Mutating a nanobody against a bacterial SCP2 domain

The target was an SCP2 domain-containing protein from a Candidatus Melainabacteria bacterium.

Target sequence: MPYFTNTDELYTVMDRLWTYIKSEEEICGKLLGSKLVVRFKYKDPDGVITIDGSDGQELRFHFGDCEIQPDVEMTMKSDVAHNFWLGKEPPAVALLQGRIVSKGPVHKALALLPVIKPTFKIYPSIYEENSSKSA

Starting nanobody (numbered sequentially, like the target): QVQLQESGGGLVQAGGSLRLSCAASAAIDESYLMGWYRQAPGKERAAAAAADADGVASAADSVKGRFTISRDNAKNTVYLQMNSLKPEDTAVYYCAALDLIDTRKKYWGQGTQVTVSS

Backbone model:
């Protein structure tokens, strides 16, 4: 069973997640320090999410197509992303197995994993809120 | 080009341990994700363990807690410590380097056979 029924559900969950991350001063500040633009291209359901920390001042995120050029672009099934945020998908193994395919210096994004790890505990509540209210 | 050479394979009884080594011909830095794959008879090659440039290790669920990858960048060498071996761990084990600028680019060793007898 896919964890996301459609792209609208995917975007709703990811919007809540990244809004939470943006509100967490320590996490957001470290992401901004990277100055990275990271694009996630999801499949099944399809979706595109761009996380833009390039100005080092405000973390912005965009859903769907946008003109911003990413530093790192990662492609994966949406279920892989879900398992990552549950803490059940080691990204290094996923890269080796081809469940995540990337372009650009993905090692810079991997270096941010310790920063975002505390969010793994919050993600189930974000996802469960969506599924209980999805209509 | 990165050339990789494995060593340390062999025959071992169930419950035993082996340590695999992989020597790289060039400096392995932050632009490479190092890993071990295995290919059991009749199966596709699958990743077992990975270590990034910082030495942070991860393992596939099937070997988690039993296999430990480590990485010595000063010696350009990657290790796979395999404990509590089972007959289903029988496979050819390959060292690999994944180019983190374009993850479609992988470099492989020649493989080393590990056989676990019951």
């Amino acid at each position: 069973m896919p964890y996301f029924t459609n792209t609208d559900e995917l975007y709703t969950v990811m919007d809540r997640l990244w809004t939470y991350i943006k509100s967490e001063e320590e996490i957001c500040g470290k992401l901004l320090g990277s100055k990275l633009v990271v694009r996630f291209k999801y499949k099944d359901p399809d979706g595109v999410i761009t996380i833009d920390g390039s100005d080092g001042q405000e973390l912005r995120f965009h859903f769907g197509d946008c003109e911003i050029q990413p530093d790192v672009e990662m492609t994966m099934k949406s279920d892989v992303a879900h398992n990552f945020w549950l803490g059940k998908e080691p990204p290094a193994v996923a890269l080796l197995q081809g469940r995540i395919v990337s372009k650009g210096p993905v090692h810079k994004a991997l270096a941010l994993l310790p920063v975002i790890k505390p969010t793994f505990k919050i993600y189930p509540s974000i996802y469960e809120e969506n599924s209980s209210k999805s209509a | 080009q990165v050339q990789l050479q494995e060593s340390g394979g062999g025959l071992v009884q169930a419950g035993g341990s082996l340590r695999l080594s992989c020597a790289a011909s060039a400096a392995i830095d932050e632009s490479y994700l190092m890993g071990w794959y295995r290919q059991a008879p009749g199966k596709e090659r699958a990743a077992a363990a990975a270590a990034d440039a910082d030495g942070v290790a991860s393992a596939a669920d099937s070997v988690k807690g039993r296999f430990t990858i480590s990485r010595d960048n000063a010696k350009n060498t990657v290790y796979l410590q395999m404990n509590s071996l089972k007959p289903e761990d029988t496979a050819v084990y390959y060292c690999a380097a994944l180019d983190l600028i374009d993850t479609r680019k992988k470099y492989w060793g020649q493989g080393t056979q590990v056989t676990v007898s019951s």

All structures and outcomes below are computed predictions, and none was tested experimentally.

1. Ala59→Trp and Ile101→Met on the binder: predicted binding went up against the starting design. In CDR2, Trp59 only grazed target Val93, as alanine had. In CDR3, Met101 kept the backbone hydrogen bond to target Gly104 and extended its packing from target Pro105 to that glycine. Neither mutation could be credited separately, and both were carried into the current lead.

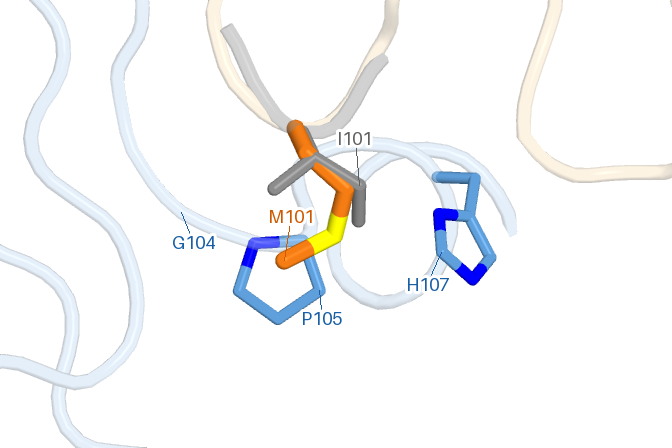
Ile101→Met beside target Gly104, Pro105 and His107, with the old side chain gray, the new one orange and target residues blue. Throughout, dashed lines are the polar contacts of just the one model drawn; the text goes by what most predictions agree on, which may be fewer bonds.

2. The mutations were Ala50→Leu and Arg104→His, and the modelled hold on the target became far looser. In CDR2, Leu50 kept target Leu96 but exchanged Ala92 for Val93, while binder Ala47 stopped packing against target Leu96 and Gln97. CDR3 His104 touched target Val101, as arginine had. The larger leucine may have pushed the framework away, though it was not tested alone. Both were dropped.

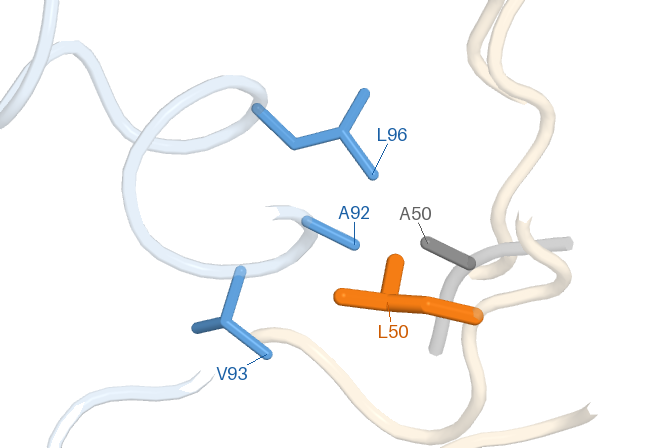
Ala50→Leu with target Ala92, Val93 and Leu96.

3. The predicted effect of Leu33→Ile and Met101→Gln, judged against the current lead, was a reduction in binding. In CDR1, Ile33 still met target Ala92 and Leu95 but no longer Leu96, which also lost its packing with binder Ala47 and Ala50. Gln101 gave up target Gly104 and Pro105, backbone hydrogen bond included, and lay against His107 instead. Either disturbance could have been responsible, and neither mutation was kept.

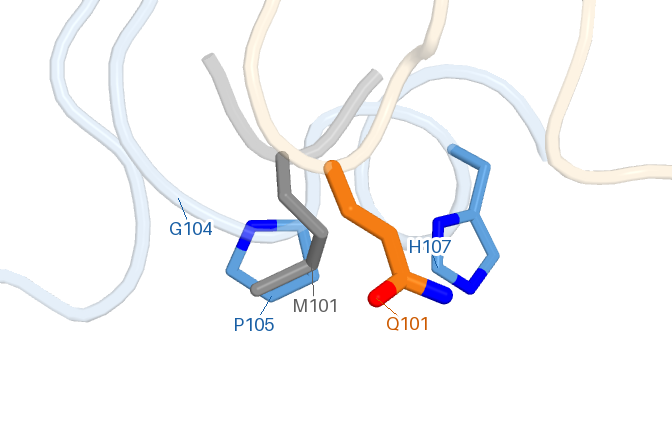
Met101→Gln near target Gly104, Pro105 and His107.

4. The Asp54→Gly, Ser58→Asp mutant had a far tighter computed grip than the current lead. CDR2 position 54 had no stable target contact before or after. Where Ser58 had only brushed target Pro90, Ala92 and Val93, Asp58 packed against them and hydrogen-bonded to the Ala92 backbone. Binder Asp52 and Val56 also reached target Leu110. A carboxylate suits the exposed backbone NH groups at the start of a helix, and glycine may have let the loop settle. The pair entered the lead together.

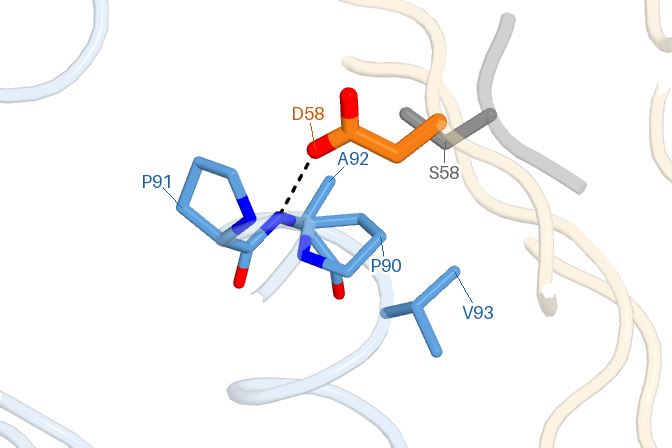
Ser58→Asp with target Pro90, Pro91, Ala92 and Val93.

5. As a result of Asp102→Asn and Lys106→Leu, both in CDR3, much predicted affinity was lost. Asn102 gave up the aspartate's faint contact with target Ser102 and Lys103. Leu106 barely reached target Leu96, and its hydrocarbon side chain could not replace the lysine's hydrogen bond to that residue's backbone. Binder Leu100 also lost its backbone bond to target Val106. The missing polar anchors plausibly contributed, and the lead stayed unchanged.

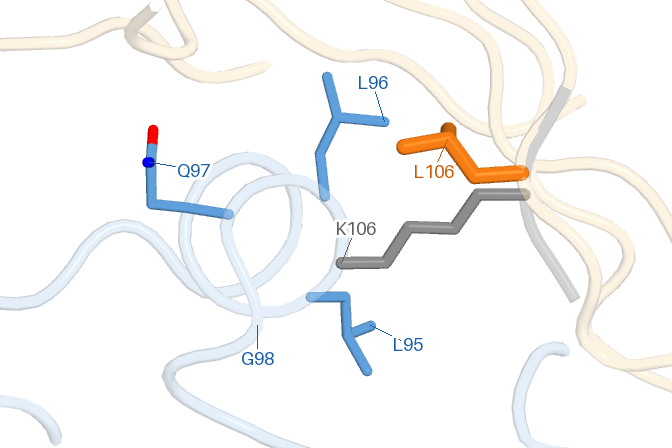
Lys106→Leu near target Leu95, Leu96, Gln97 and Gly98.

6. The Leu100→Tyr mutant was expected to bind about as tightly as the current lead. This CDR3 residue still packed on target Val106 and His107 and added Leu110, but lost its backbone hydrogen bond to Val106. Binder Asp52 and Val56 came off target Leu110, while binder Leu33 gained target Leu95 and Leu96. Gains and losses apparently cancelled, and leucine was retained.

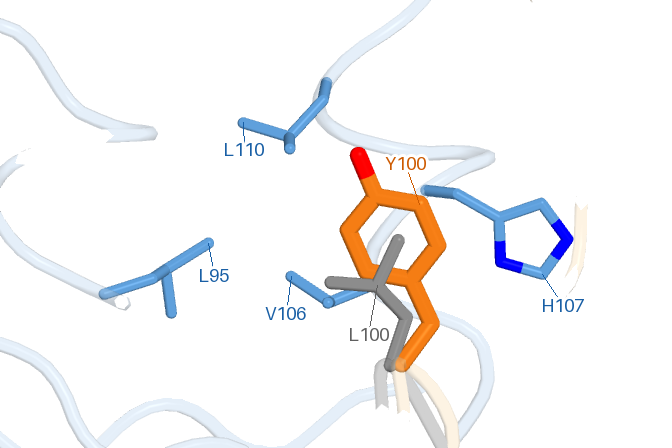
Leu100→Tyr among target Leu95, Val106, His107 and Leu110.

7. Leu98→Val on the binder: predicted binding rose against the current lead. The shorter CDR3 side chain kept target Leu96 and let go of Leu95, with no changes elsewhere. The contacts did not explain the gain, although a compact, β-branched residue may have suited the base of the loop better. Val98 joined the lead.

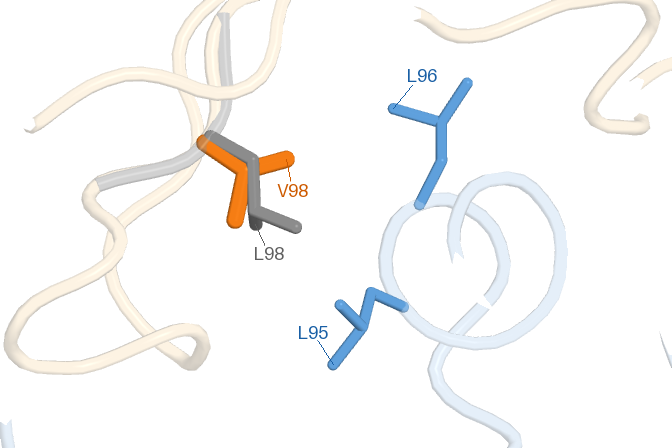
Leu98→Val beside target Leu95 and Leu96.

8. The mutation was Leu100→Phe, and the computed hold on the target loosened. Phenylalanine packed against target Val106, His107 and Leu110, as leucine did in this lead, but lacked the backbone hydrogen bond to Val106. Binder Glu30 also left target His107, and binder Asp52 left target Leu110. Tyrosine had lost the same bond without a penalty, so that loss alone was an incomplete explanation; here the ring added no new packing partner to offset it. Leucine stayed.

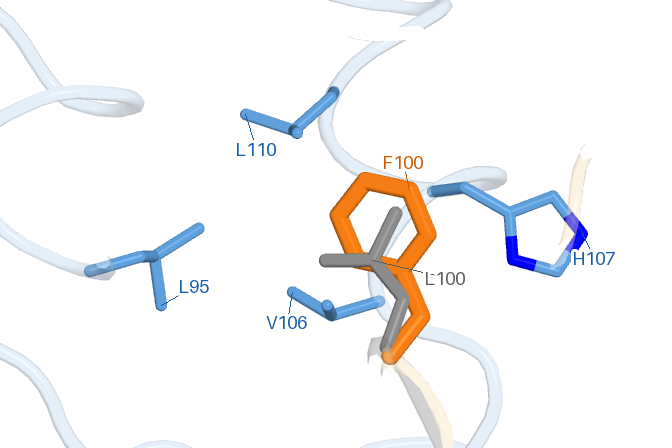
Leu100→Phe among target Leu95, Val106, His107 and Leu110.

9. The modelled effect of the reversions Asp58→Ser and Val98→Leu was a large reduction in binding relative to the current lead. Ser58 retained only target Val93, losing Pro90, Ala92 and the hydrogen bond, and binder Asp52 and Val56 left the target helix bearing Leu110. Leu98 regained target Leu95. Leucine had already fared worse at 98, but the size of the drop suggested that Asp58 mattered too. Both reversions were discarded.

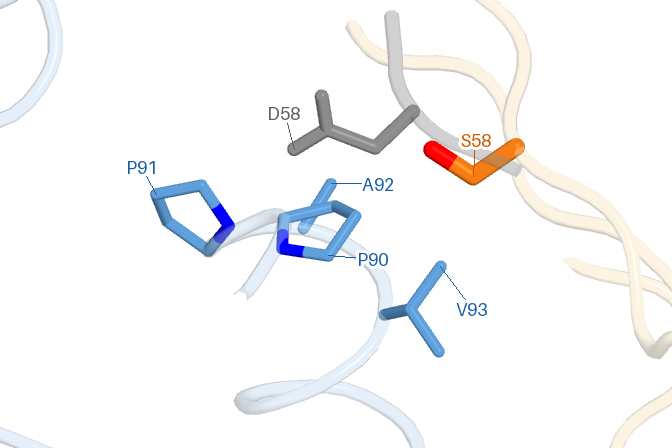
Asp58→Ser with target Pro90, Pro91, Ala92 and Val93.

10. The Val56→Ser mutant's predicted grip was looser than the current lead's. In CDR2, valine had rested on target Leu110 and Leu113, whereas serine made no lasting contact, and binder Asp52 lost target Leu110 as well. A small polar side chain probably left this hydrophobic patch uncovered. Val56 was kept.

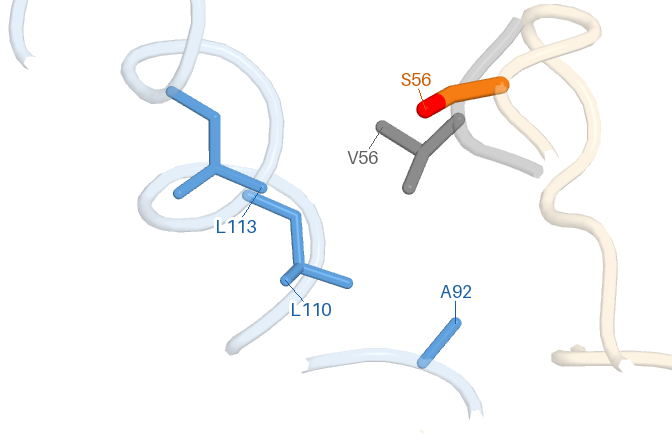
Val56→Ser near target Ala92, Leu110 and Leu113.

11. With Thr103→His and Lys106→Val, computed affinity fell steeply. In CDR3, His103 packed on target Val101 and Ser102 and still hydrogen-bonded to the Ser102 backbone, but threonine's backbone-to-backbone pairing with that strand was gone. Binder Val106 had no steady contact, forfeiting the lysine's bond to target Leu96. Binder Leu100 also lost its bond to target Val106. CDR3 seemed to have loosened at several anchors, and neither mutation was adopted.

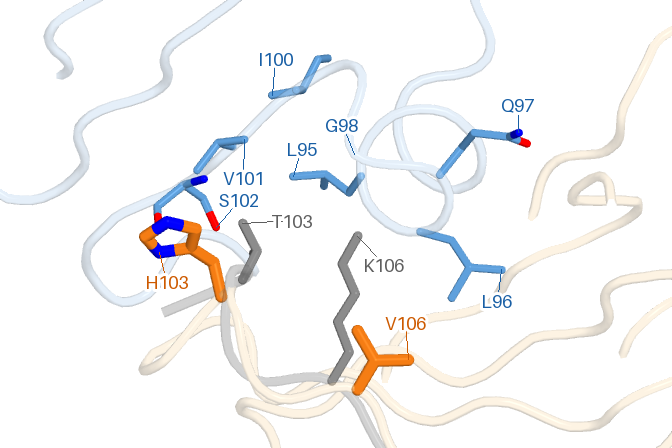
Thr103→His and Lys106→Val near target Leu95, Leu96, Val101 and Ser102.

12. The Leu33→Ile mutant was expected to bind far more weakly than the current lead. Isoleucine kept target Ala92 but traded Leu96 for Leu95, and binder Ala47 lost both its packing on target Leu96 and its backbone hydrogen bond to Gln97. The two side chains are similarly sized and hydrophobic, so shape was the likely cause: branching nearer the backbone may have spoiled the fit around target Leu96. Leu33 remained.

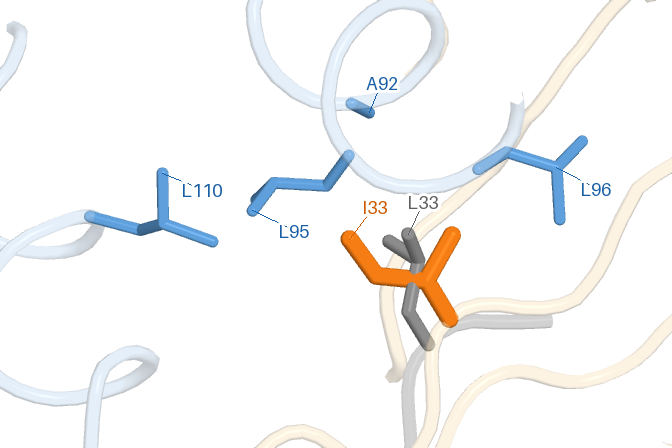
Leu33→Ile with target Ala92, Leu95, Leu96 and Leu110.

13. Met101→Asn on the binder: predicted binding was essentially flat against the current lead. Asparagine kept the backbone hydrogen bond to target Gly104 but packed on neither Gly104 nor Pro105. This suggested that the backbone mattered more here than the side chain, consistent with the weaker Gln101 double mutant, which had lost the bond. The lead kept methionine.

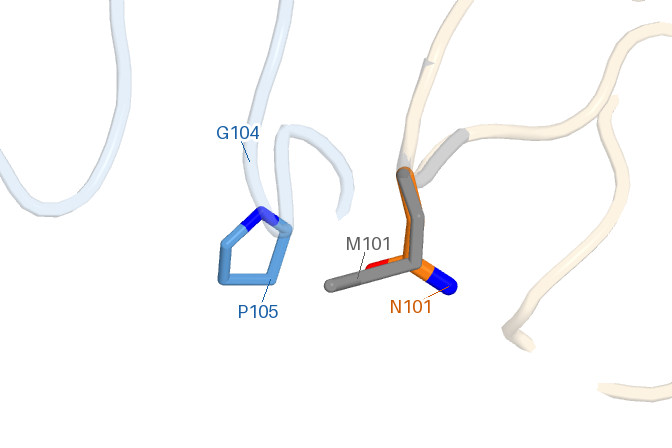
Met101→Asn beside target Gly104 and Pro105.

14. The mutations were Leu100→Pro and Lys106→Phe, and the modelled hold became much looser. Pro100 preserved the backbone hydrogen bond to target Val106 but packed only on His107, giving up Val106 and Leu110. Phe106 packed on target Leu96 in place of the lysine's hydrogen bond, and binder Ala47 came away from target Leu96 and Gln97. The cost could not be divided between the mutations, and both were dropped.

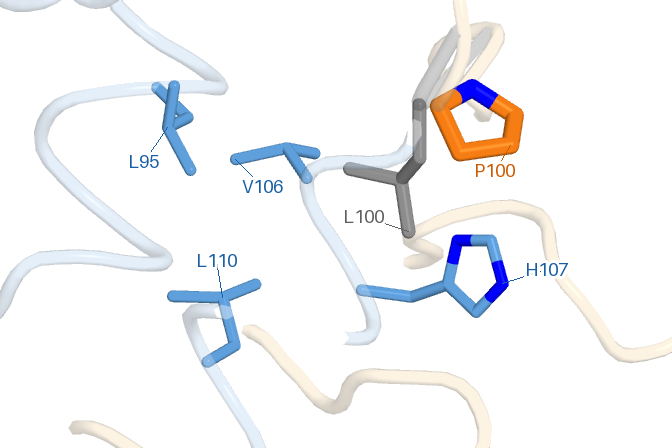
Leu100→Pro near target Leu95, Val106, His107 and Leu110.

15. The predicted effect of Thr103→Pro, judged against the current lead, was a large loss of binding. Threonine had packed on target Ser102 and hydrogen-bonded to its backbone, whereas proline scarcely touched it. Binder Leu100 also lost target His107 and its bond to target Val106. Lacking both a backbone NH and a hydroxyl, proline probably broke the pairing between CDR3 and the target strand. Thr103 was retained.

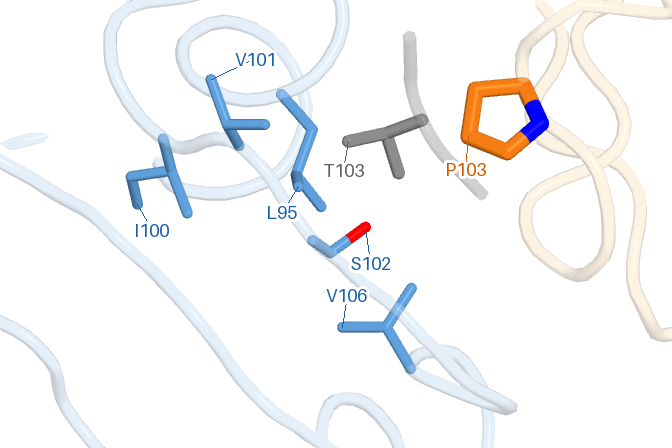
Thr103→Pro near target Leu95, Ile100, Val101, Ser102 and Val106.

The best design overall was mutant 7, carrying Asp54→Gly, Ser58→Asp, Ala59→Trp, Leu98→Val and Ile101→Met. It was predicted to bind far better than the start, with a confidently modelled interface.

Final sequence: QVQLQESGGGLVQAGGSLRLSCAASAAIDESYLMGWYRQAPGKERAAAAAADAGGVADWADSVKGRFTISRDNAKNTVYLQMNSLKPEDTAVYYCAAVDLMDTRKKYWGQGTQVTVSS

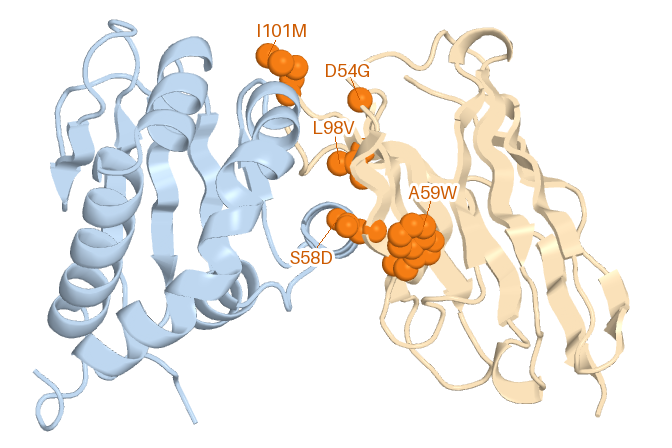
The whole final complex, with the target pale blue, the binder pale orange and side chains that differ from the start as orange spheres.

The predictions favored a close, largely hydrophobic fit around target Leu96, supplied by binder Leu33, Tyr37, Ala47, Ala50 and Val98. Binder Tyr37 and Lys106 added hydrogen bonds to that leucine's backbone. Shape counted: leucine beat isoleucine at 33, and valine beat leucine at 98. Leucine at 50 and hydrophobic replacements for Lys106 were disfavored, though only ever tested alongside other mutations.

In CDR2, the models favored Asp58, in the company of Gly54, bonding to the target backbone at Ala92. They also favored hydrophobic Val56 over a polar serine against target Leu110 and Leu113.

In CDR3, they favored backbone pairing of binder Leu100, Met101 and Thr103 with target Val106, Gly104 and Ser102, respectively. Position 101 accepted either methionine or asparagine, aromatic rings at 100 brought no gain, and proline at 103 was a substitution to avoid.